Editing a minibinder against a family 19 glycoside hydrolase

The target is a glycoside hydrolase family 19 catalytic domain-containing protein from Alphaproteobacteria.

Target sequence: MVEGIAADFDALAPAAGITTRLRICHFLAQAAHETDRFRTLEEYGGPAYFARYDGRRDLGNTQAGDGARYHGRGIFQLTGRFNYRRFGGLIGIDLEADPDRAMQPAISLSIAFAYWRERKINVAADANDVVAVTKLINGGRNGLAQRTQLLALAKTIWV

Starting binder: RFRFEPDELLRRFRERPGGRTLRDRFIYFAIAIAYGEFRRERGDDEDEEEFEERVRELVEEFLGEEASEERRERITDDVIEHLRAL

Predicted complex (target, then binder):
């Protein structure tokens, strides 16, 4: 998994403007946190757990089984039928029809970079503002201490 | 537009001292995270042999059996060097 992500990063990151040390380090800190330190591209759980997403109109999960079908996948945990449709459109892949493709390393990166660009996360990364970057990815401060530690570590490797 | 072309910036990043690629630096990052967690959980100092053995175990975990022996050895040596510098 991590080796596949690493192999495609050089080709894909420039389109999102992730081209400076600071932007790269902030991206990697968030990616490491969101993938459980590069161990998974799939939300933990099974169909019974994913049923908590059933009926979520804000996610577009209005068909039976949509919660399990469109559970979290990829570096930034793409979740919900509407998001699979929208980001599929942005990257030119029909993710709504084939949601498991969001776990392929190159596709996961493309989705993550589309999200990063859409939310203009580079602005917060340039300010070295890990709190702002975290809020843009997580919607809050979940795991902020770990994300901060991961950022510091990344800065020792990307000098 | 950035002051450097994106490809030029990535090229400079790849050519930093030590010859490490971006691909290898991702692997270093993942291993360094796992090693740091291991050390915090144990709370013990390791001797040199235990440290090197643990790094080899993590390299095997993250690269898997399909990586060549040459790649595993190179990554192991580079990670050991990097972690000692921290």
């Amino acid at each position: 998994m991590v080796e596949g992500i690493a192999a495609d990063f050089d080709a894909l990151a420039p389109a999102a403007g992730i081209t400076t040390r600071l932007r790269i380090c902030h991206f990697l800190a968030q990616a490491a946190h969101e993938t459980d330190r590069f161990r998974t591209l799939e939300e933990y759980g099974g169909p019974a757990y994913f049923a908590r997403y059933d009926g979520r109109r804000d996610l577009g999960n209005t068909q039976a089984g949509d919660g399990a079908r469109y559970h979290g996948r990829g570096i930034f945990q793409l979740t919900g039928r509407f998001n699979y449709r929208r980001f599929g459109g942005l990257i030119g892949i029909d993710l709504e029809a084939d949601p498991d493709r969001a776990m392929q390393p190159a596709i996961s990166l493309s989705i993550a970079f589309a999200y990063w660009r859409e939310r203009k996360i580079n602005v917060a990364a340039d300010a070295n503002d890990v709190v702002a970057v975290t809020k843009l990815i997580n919607g809050g401060r979940n795991g902020l201490a770990q994300r901060t530690q991961l950022l510091a570590l990344a800065k020792t490797i990307w000098v | 537009r950035f002051r450097f072309e994106p490809d030029e910036l990535l090229r400079r990043f790849r050519e930093r001292p030590g010859g490490r690629t971006l691909r290898d630096r991702f692997i270093y990052f993942a291993i360094a995270i796992a090693y740091g967690e291991f050390r915090r959980e144990r709370g013990d100092d390791e001797d040199e042999e235990e440290f090197e053995e643990r790094v080899r175990e993590l390299v095997e975990e993250f690269l898997g059996e399909e990586a060549s022996e040459e790649r595993r050895e190179r990554i192991t040596d580079d990670v050991i060097e990097h972690l000692r510098a921290l």

Every structure and outcome here comes from prediction, with no laboratory measurement behind it.

The first trial makes G19L in a binder loop, where the glycine has no lasting contact with the target. The calculation strongly favors the edit, and this design becomes the running best. The leucine makes no steady contact either, so the contacts do not explain the gain. Replacing a flexible glycine may restrict the loop and help position the helix that follows.

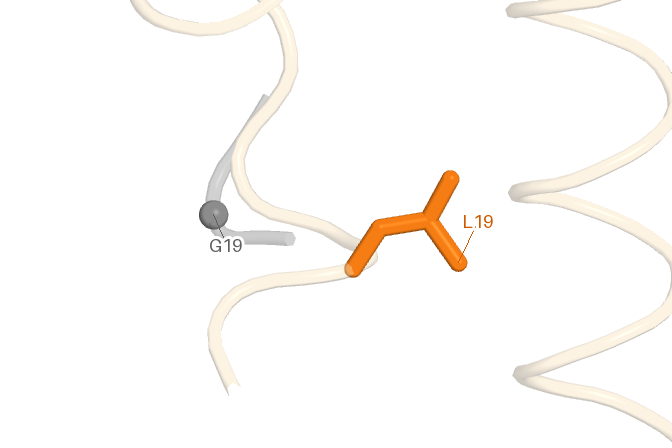
G19L, with the old binder overlaid on the new pose and no target residue near enough to draw; close-ups show old side chains in gray, new ones in orange and target residues in blue. The close-ups each come from a single predicted structure, whose polar contacts are dashed; only those that persist from model to model count as bonds in the text.

Trial 2 combines L22Y, R25G, F26R and A32P in the binder's second helix. L22 touches target D10 and W158, R25 touches target I157 and W158, and A32 touches target L153. F26 sits among target V2, I5, A6, F9, L28 and F38. The predicted effect is strongly negative. No reliable bound pose emerges. Glycine and proline tend to destabilize helices, and arginine brings charge into a greasy patch, but the blame cannot be apportioned.

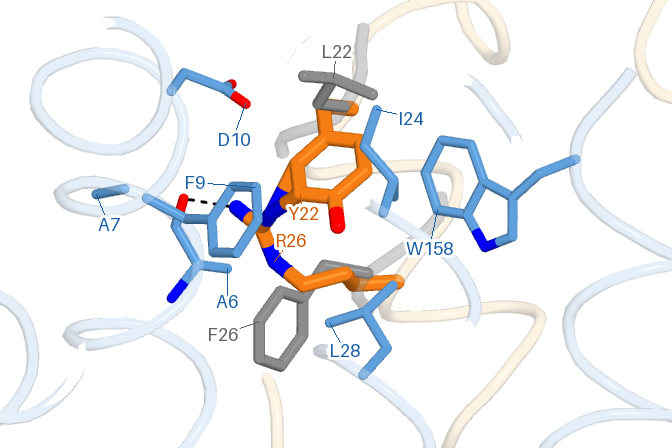
F26R and L22Y, shown with target A6, F9, D10, L28 and W158.

Trial 3 makes I27Q and I33V in the same helix, where I27 rests against target V2 and E3, and I33 against target R37 and L150. This design is expected to be a much weaker binder. Q27 hydrogen-bonds to target E3 and touches A6 but leaves V2, while the smaller V33 keeps its partners. Binder R40 also comes near the like-charged target R37. Lost hydrophobic surface and repulsion could both contribute.

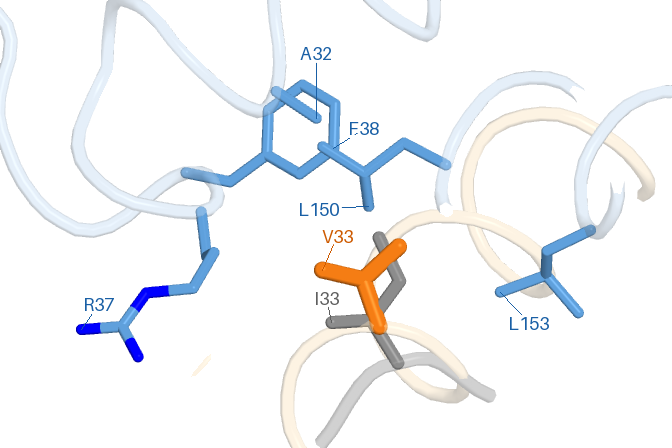
I33V beside target R37, F38 and L150.

Next come L9V, E37D, F62M and A67I. Binder L9 grazes target T156, E37 forms a salt bridge with target R37, F62 covers target V2, and A67 just reaches target E3. The calculation disfavors the set. V9 and I67 make firmer contacts, and D37 bridges to both target R37 and R39. However, M62 only brushes target V2, and binder I27 loses V2 and E3. Uncovering V2 may outweigh the gains, though no edit is isolated.

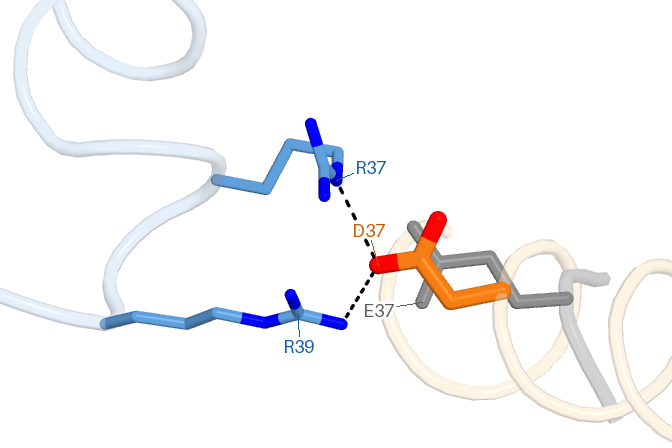
E37D with target R37 and R39.

Trial 5 tests H82F alone, replacing a histidine in the binder's fourth helix that makes no steady target contact. The predicted effect is negative. F82 reaches target I157, but binder Y28 loses its contact with that residue. In this setting the new ring may simply trade one contact for another.

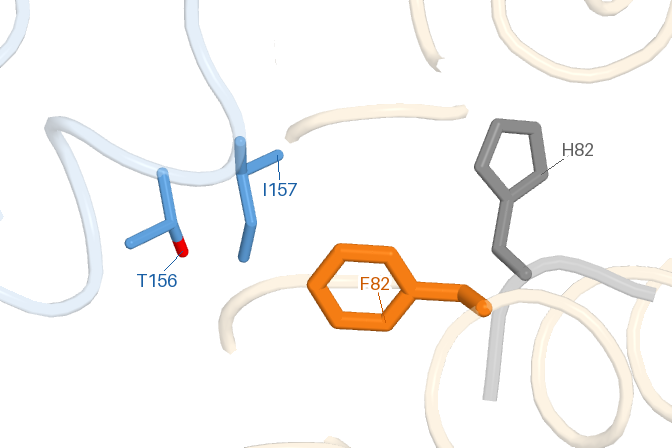
H82F near target T156 and I157.

Trial 6 brings I27V, A30M, E61V and D78E. Binder I27 contacts target V2 and E3, A30 lies against target F38, E61 pairs with target R39, and D78 has no regular partner. The combination is heavily disfavored by the calculation. The model cannot place the binder with confidence. Methionine may crowd a space suited to alanine, and valine cannot keep the salt bridge, but neither explanation is tested separately.

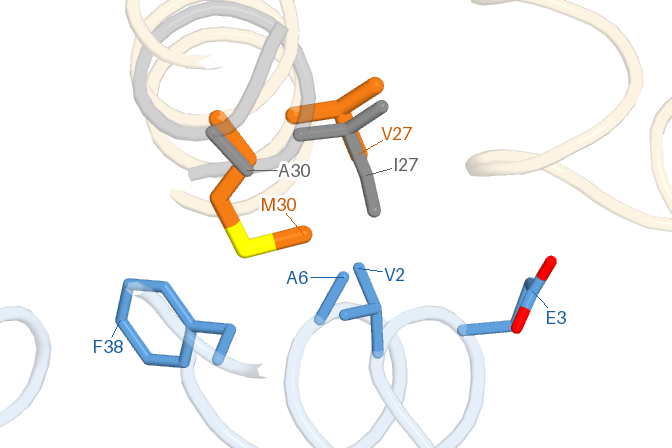
A30M and I27V with target V2, E3, A6 and F38.

Trial 7 makes I75M, at a fourth-helix position that does not engage the target. The prediction is essentially unchanged, and the edit is not kept. Methionine also stays off the interface, which probably explains why this hydrophobic swap is tolerated.

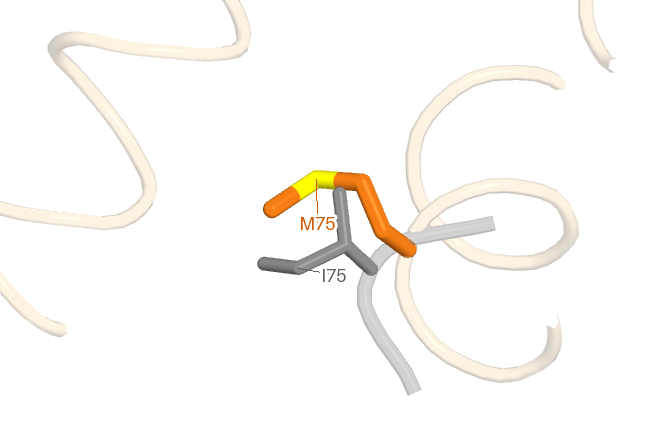
I75M, with no target residue close enough to show.

Trial 8 pairs L22N with H82F. Binder L22 lies against target D10 and W158, while H82 has no steady partner. The pair is expected to give a stronger binder, and both edits enter the running best. N22 hydrogen-bonds to target D10 and W158 and touches F9, while F82 meets target L153, T156 and I157. An amide can satisfy an aspartate and a tryptophan's ring nitrogen, which leucine cannot. Since H82F alone was disfavored, the gain seems to need N22, either by itself or together with F82.

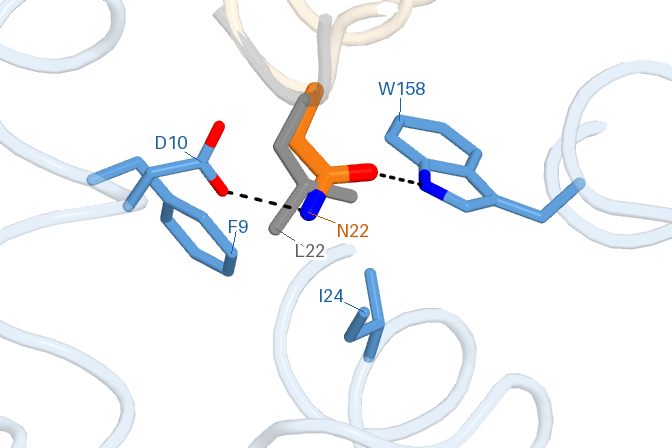
L22N among target F9, D10, I24 and W158.

Trial 9 applies E8D, I27E, E37R and R71E. Binder E8 makes no steady contact, I27 touches target V2 and A6, E37 pairs with target R37 and R39, and R71 pairs with target E3. A much weaker binder is expected. No dependable pose is found. The two charge reversals would turn salt bridges into repulsions, and E27 would put an acid against nonpolar residues, so there are several plausible causes.

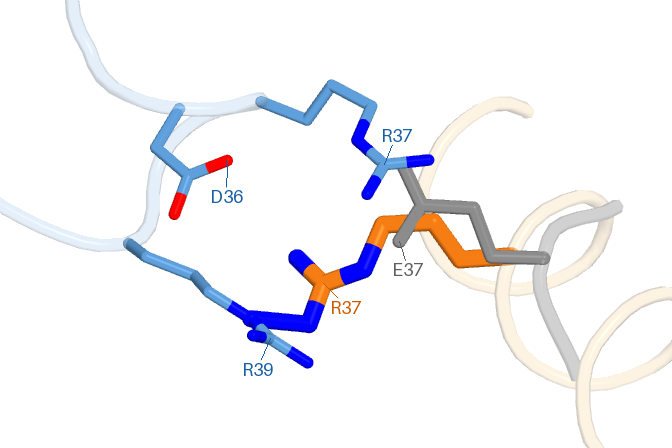
E37R with target D36, R37 and R39.

Trial 10 makes Y28A, where the binder's tyrosine only skims target I157. The predicted effect is neutral, so the running best stands. Alanine keeps that faint contact, suggesting that the ring adds little here.

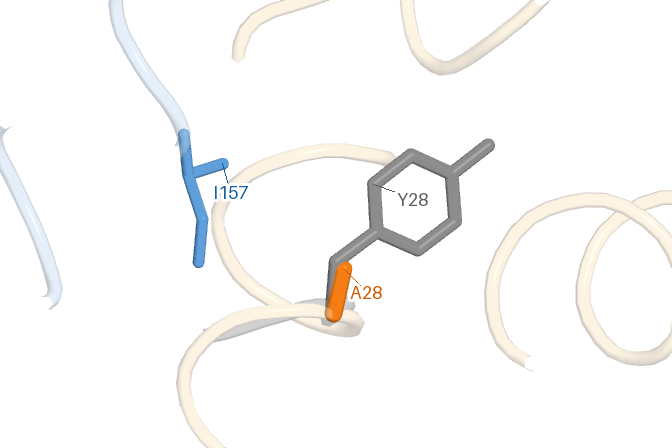
Y28A next to target I157.

Trial 11 tests F26R alone, at the phenylalanine surrounded by target V2, I5, A6, F9, L28 and F38. The calculation strongly disfavors it. The arginine forms a salt bridge with target D10 and a hydrogen bond to the backbone of target A6, but gives up V2, I5 and F38. Binder N22 also loses its bond to D10. The new polar contacts apparently cannot repay the loss of an aromatic ring from this hydrophobic pocket.

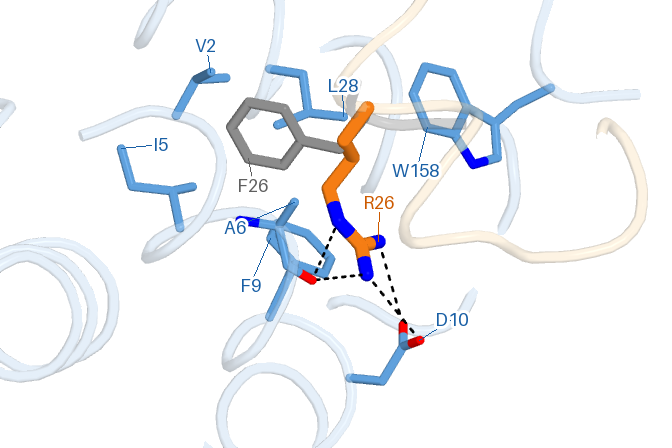
F26R with target V2, I5, A6, F9, D10, L28 and W158.

Trial 12 combines A32I and R72I. Binder A32 contacts target L153, and R72 stays clear of the target. The predicted effect is negative. I32 still meets L153, now joined by binder I33, and I72 gains no partner. These contacts offer no explanation, and the cost could lie within the binder itself.

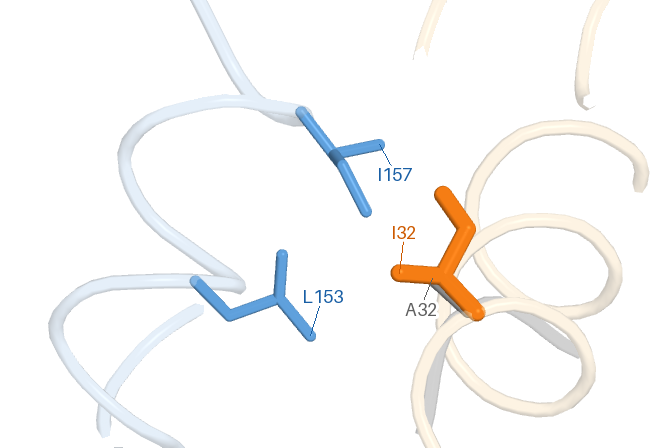
A32I with target L153 and I157.

Trial 13 makes F62P and R71Q, changing a third-helix residue that covers target V2 and a fourth-helix residue that pairs with target E3. The design is expected to bind much more weakly. P62 merely brushes target E3, Q71 has no steady contact, and binder I27 slips off target V2. Lost packing, a lost salt bridge and a proline in a helix may all play a part.

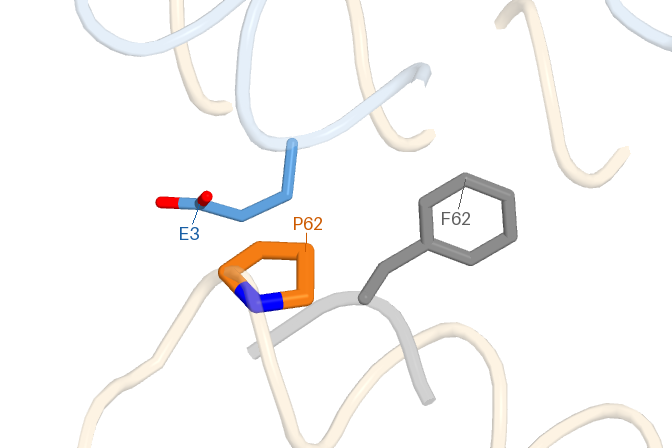
F62P near target E3, with the old binder overlaid on the new pose.

Trial 14 joins Y28A, A32I, E37D and D78N. Binder Y28 skims target I157, A32 touches target L153, E37 pairs with target R37 and R39, and D78 makes no steady contact. The calculation favors this set, and all four edits pass into the running best. Each new residue keeps its predecessor's contacts, or lack of them. Elsewhere, binder F26 gains target W158, I27 gains target E3, and I33 gains target L153, suggesting that the helix seats more snugly. No single edit earns the credit: Y28A was neutral alone, and A32I and E37D each appeared in a disfavored set.

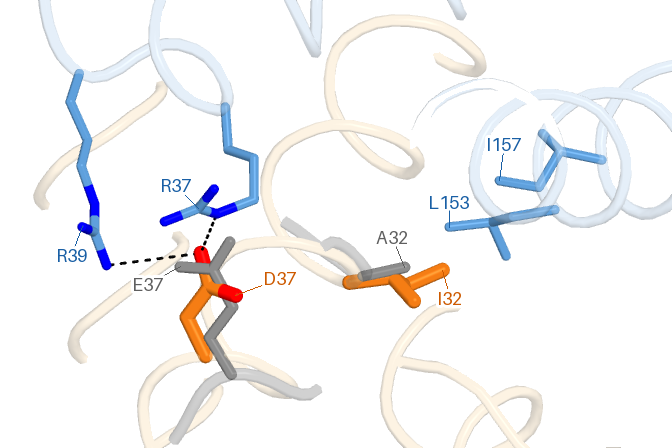
E37D and A32I with target R37, R39, L153 and I157.

Trial 15 makes L10F in the binder's first helix, where leucine touches target V159. The calculation shows no clear preference, and leucine stays. The ring adds target K155 and T156, but these peripheral contacts seem to be worth little.

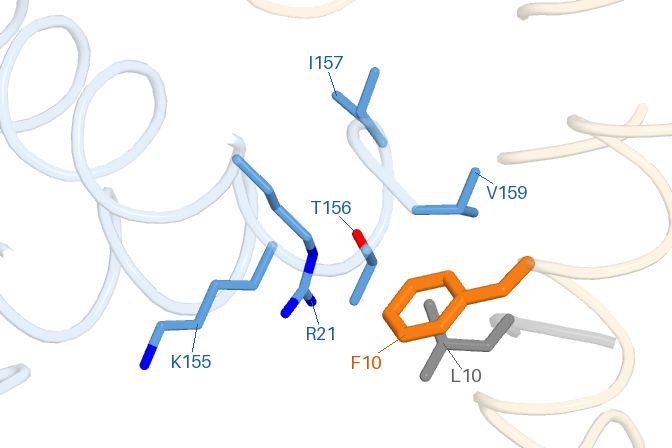
L10F beside target K155, T156 and V159.

Trial 16 pairs P6L with I75M, at two binder positions without steady target contacts. Predicted binding stays about level, and neither edit is kept. L6 just reaches target T156 and M75 remains off the interface, so probably neither adds much useful surface.

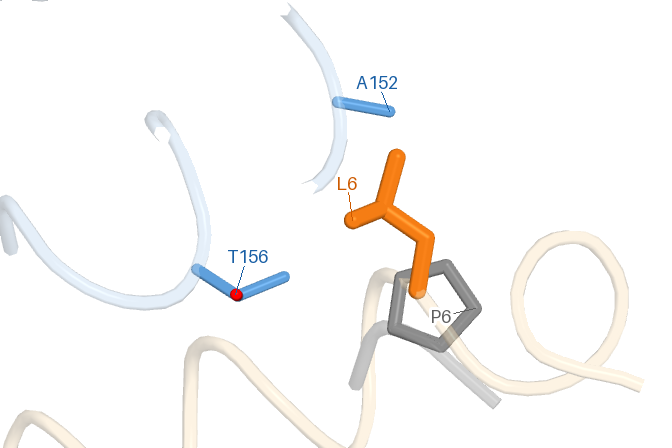
P6L near target A152 and T156.

Trial 17 makes F38L, at a second-helix residue of the binder with no regular target partner. The predicted effect is negligible, leaving the running best in place. Leucine finds no partner either, and presumably serves about as well within the binder.

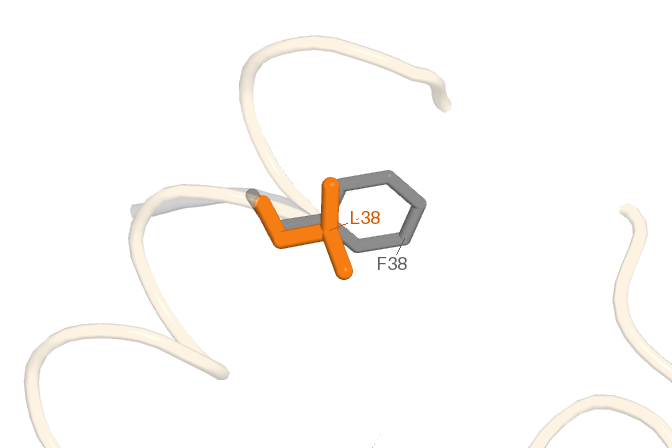
F38L, with no target residue near enough to draw.

The overall best is the design from trial 14, carrying G19L, L22N, Y28A, A32I, E37D, D78N and H82F. It has a confidently modelled interface and is expected to be a much stronger binder than the start.

Final binder: RFRFEPDELLRRFRERPGLRTNRDRFIAFAIIIAYGDFRRERGDDEDEEEFEERVRELVEEFLGEEASEERRERITDNVIEFLRAL

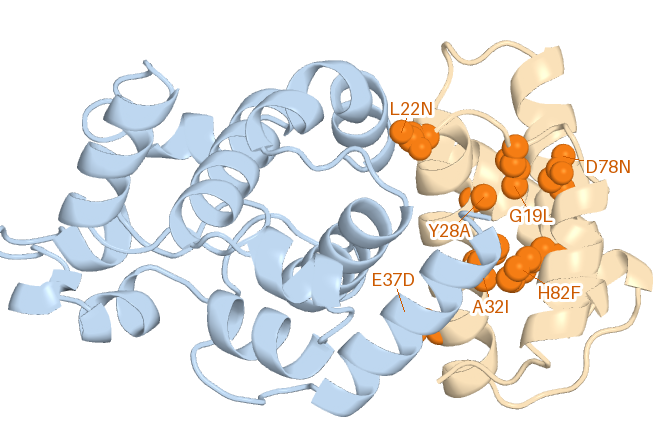
The whole final complex, with the target in pale blue, the binder in pale orange and side chains that differ from the start as orange spheres.

The predictions favor a binder that lays a hydrophobic helix face across this target. Binder F26 fills the pocket around target V2, I5, F9 and F38, and F29, never edited, lies among target L28, L150, L153, I157 and W158. Around these rings, the favored designs keep a small A30 against target F38, hydrophobic I27 and F62 over target V2, and I33 against target L150. Binder I32 and F82 add cover for target L153, though both were favored only alongside other edits.

At the rim, the predictions favor matching polar groups: an amide at binder position 22 for target D10 and W158, an acid at 37 for target R37 and R39, and arginines at 23 and 71 for target E3. Leucine is strongly preferred to glycine at binder position 19, despite making no steady contact. The clearest thing to avoid is replacing the ring at 26 with arginine. Reversed charges, prolines within the contacting helices, polar residues at 27 and bulk at 30 also look risky, although the evidence against them comes only from combined edits.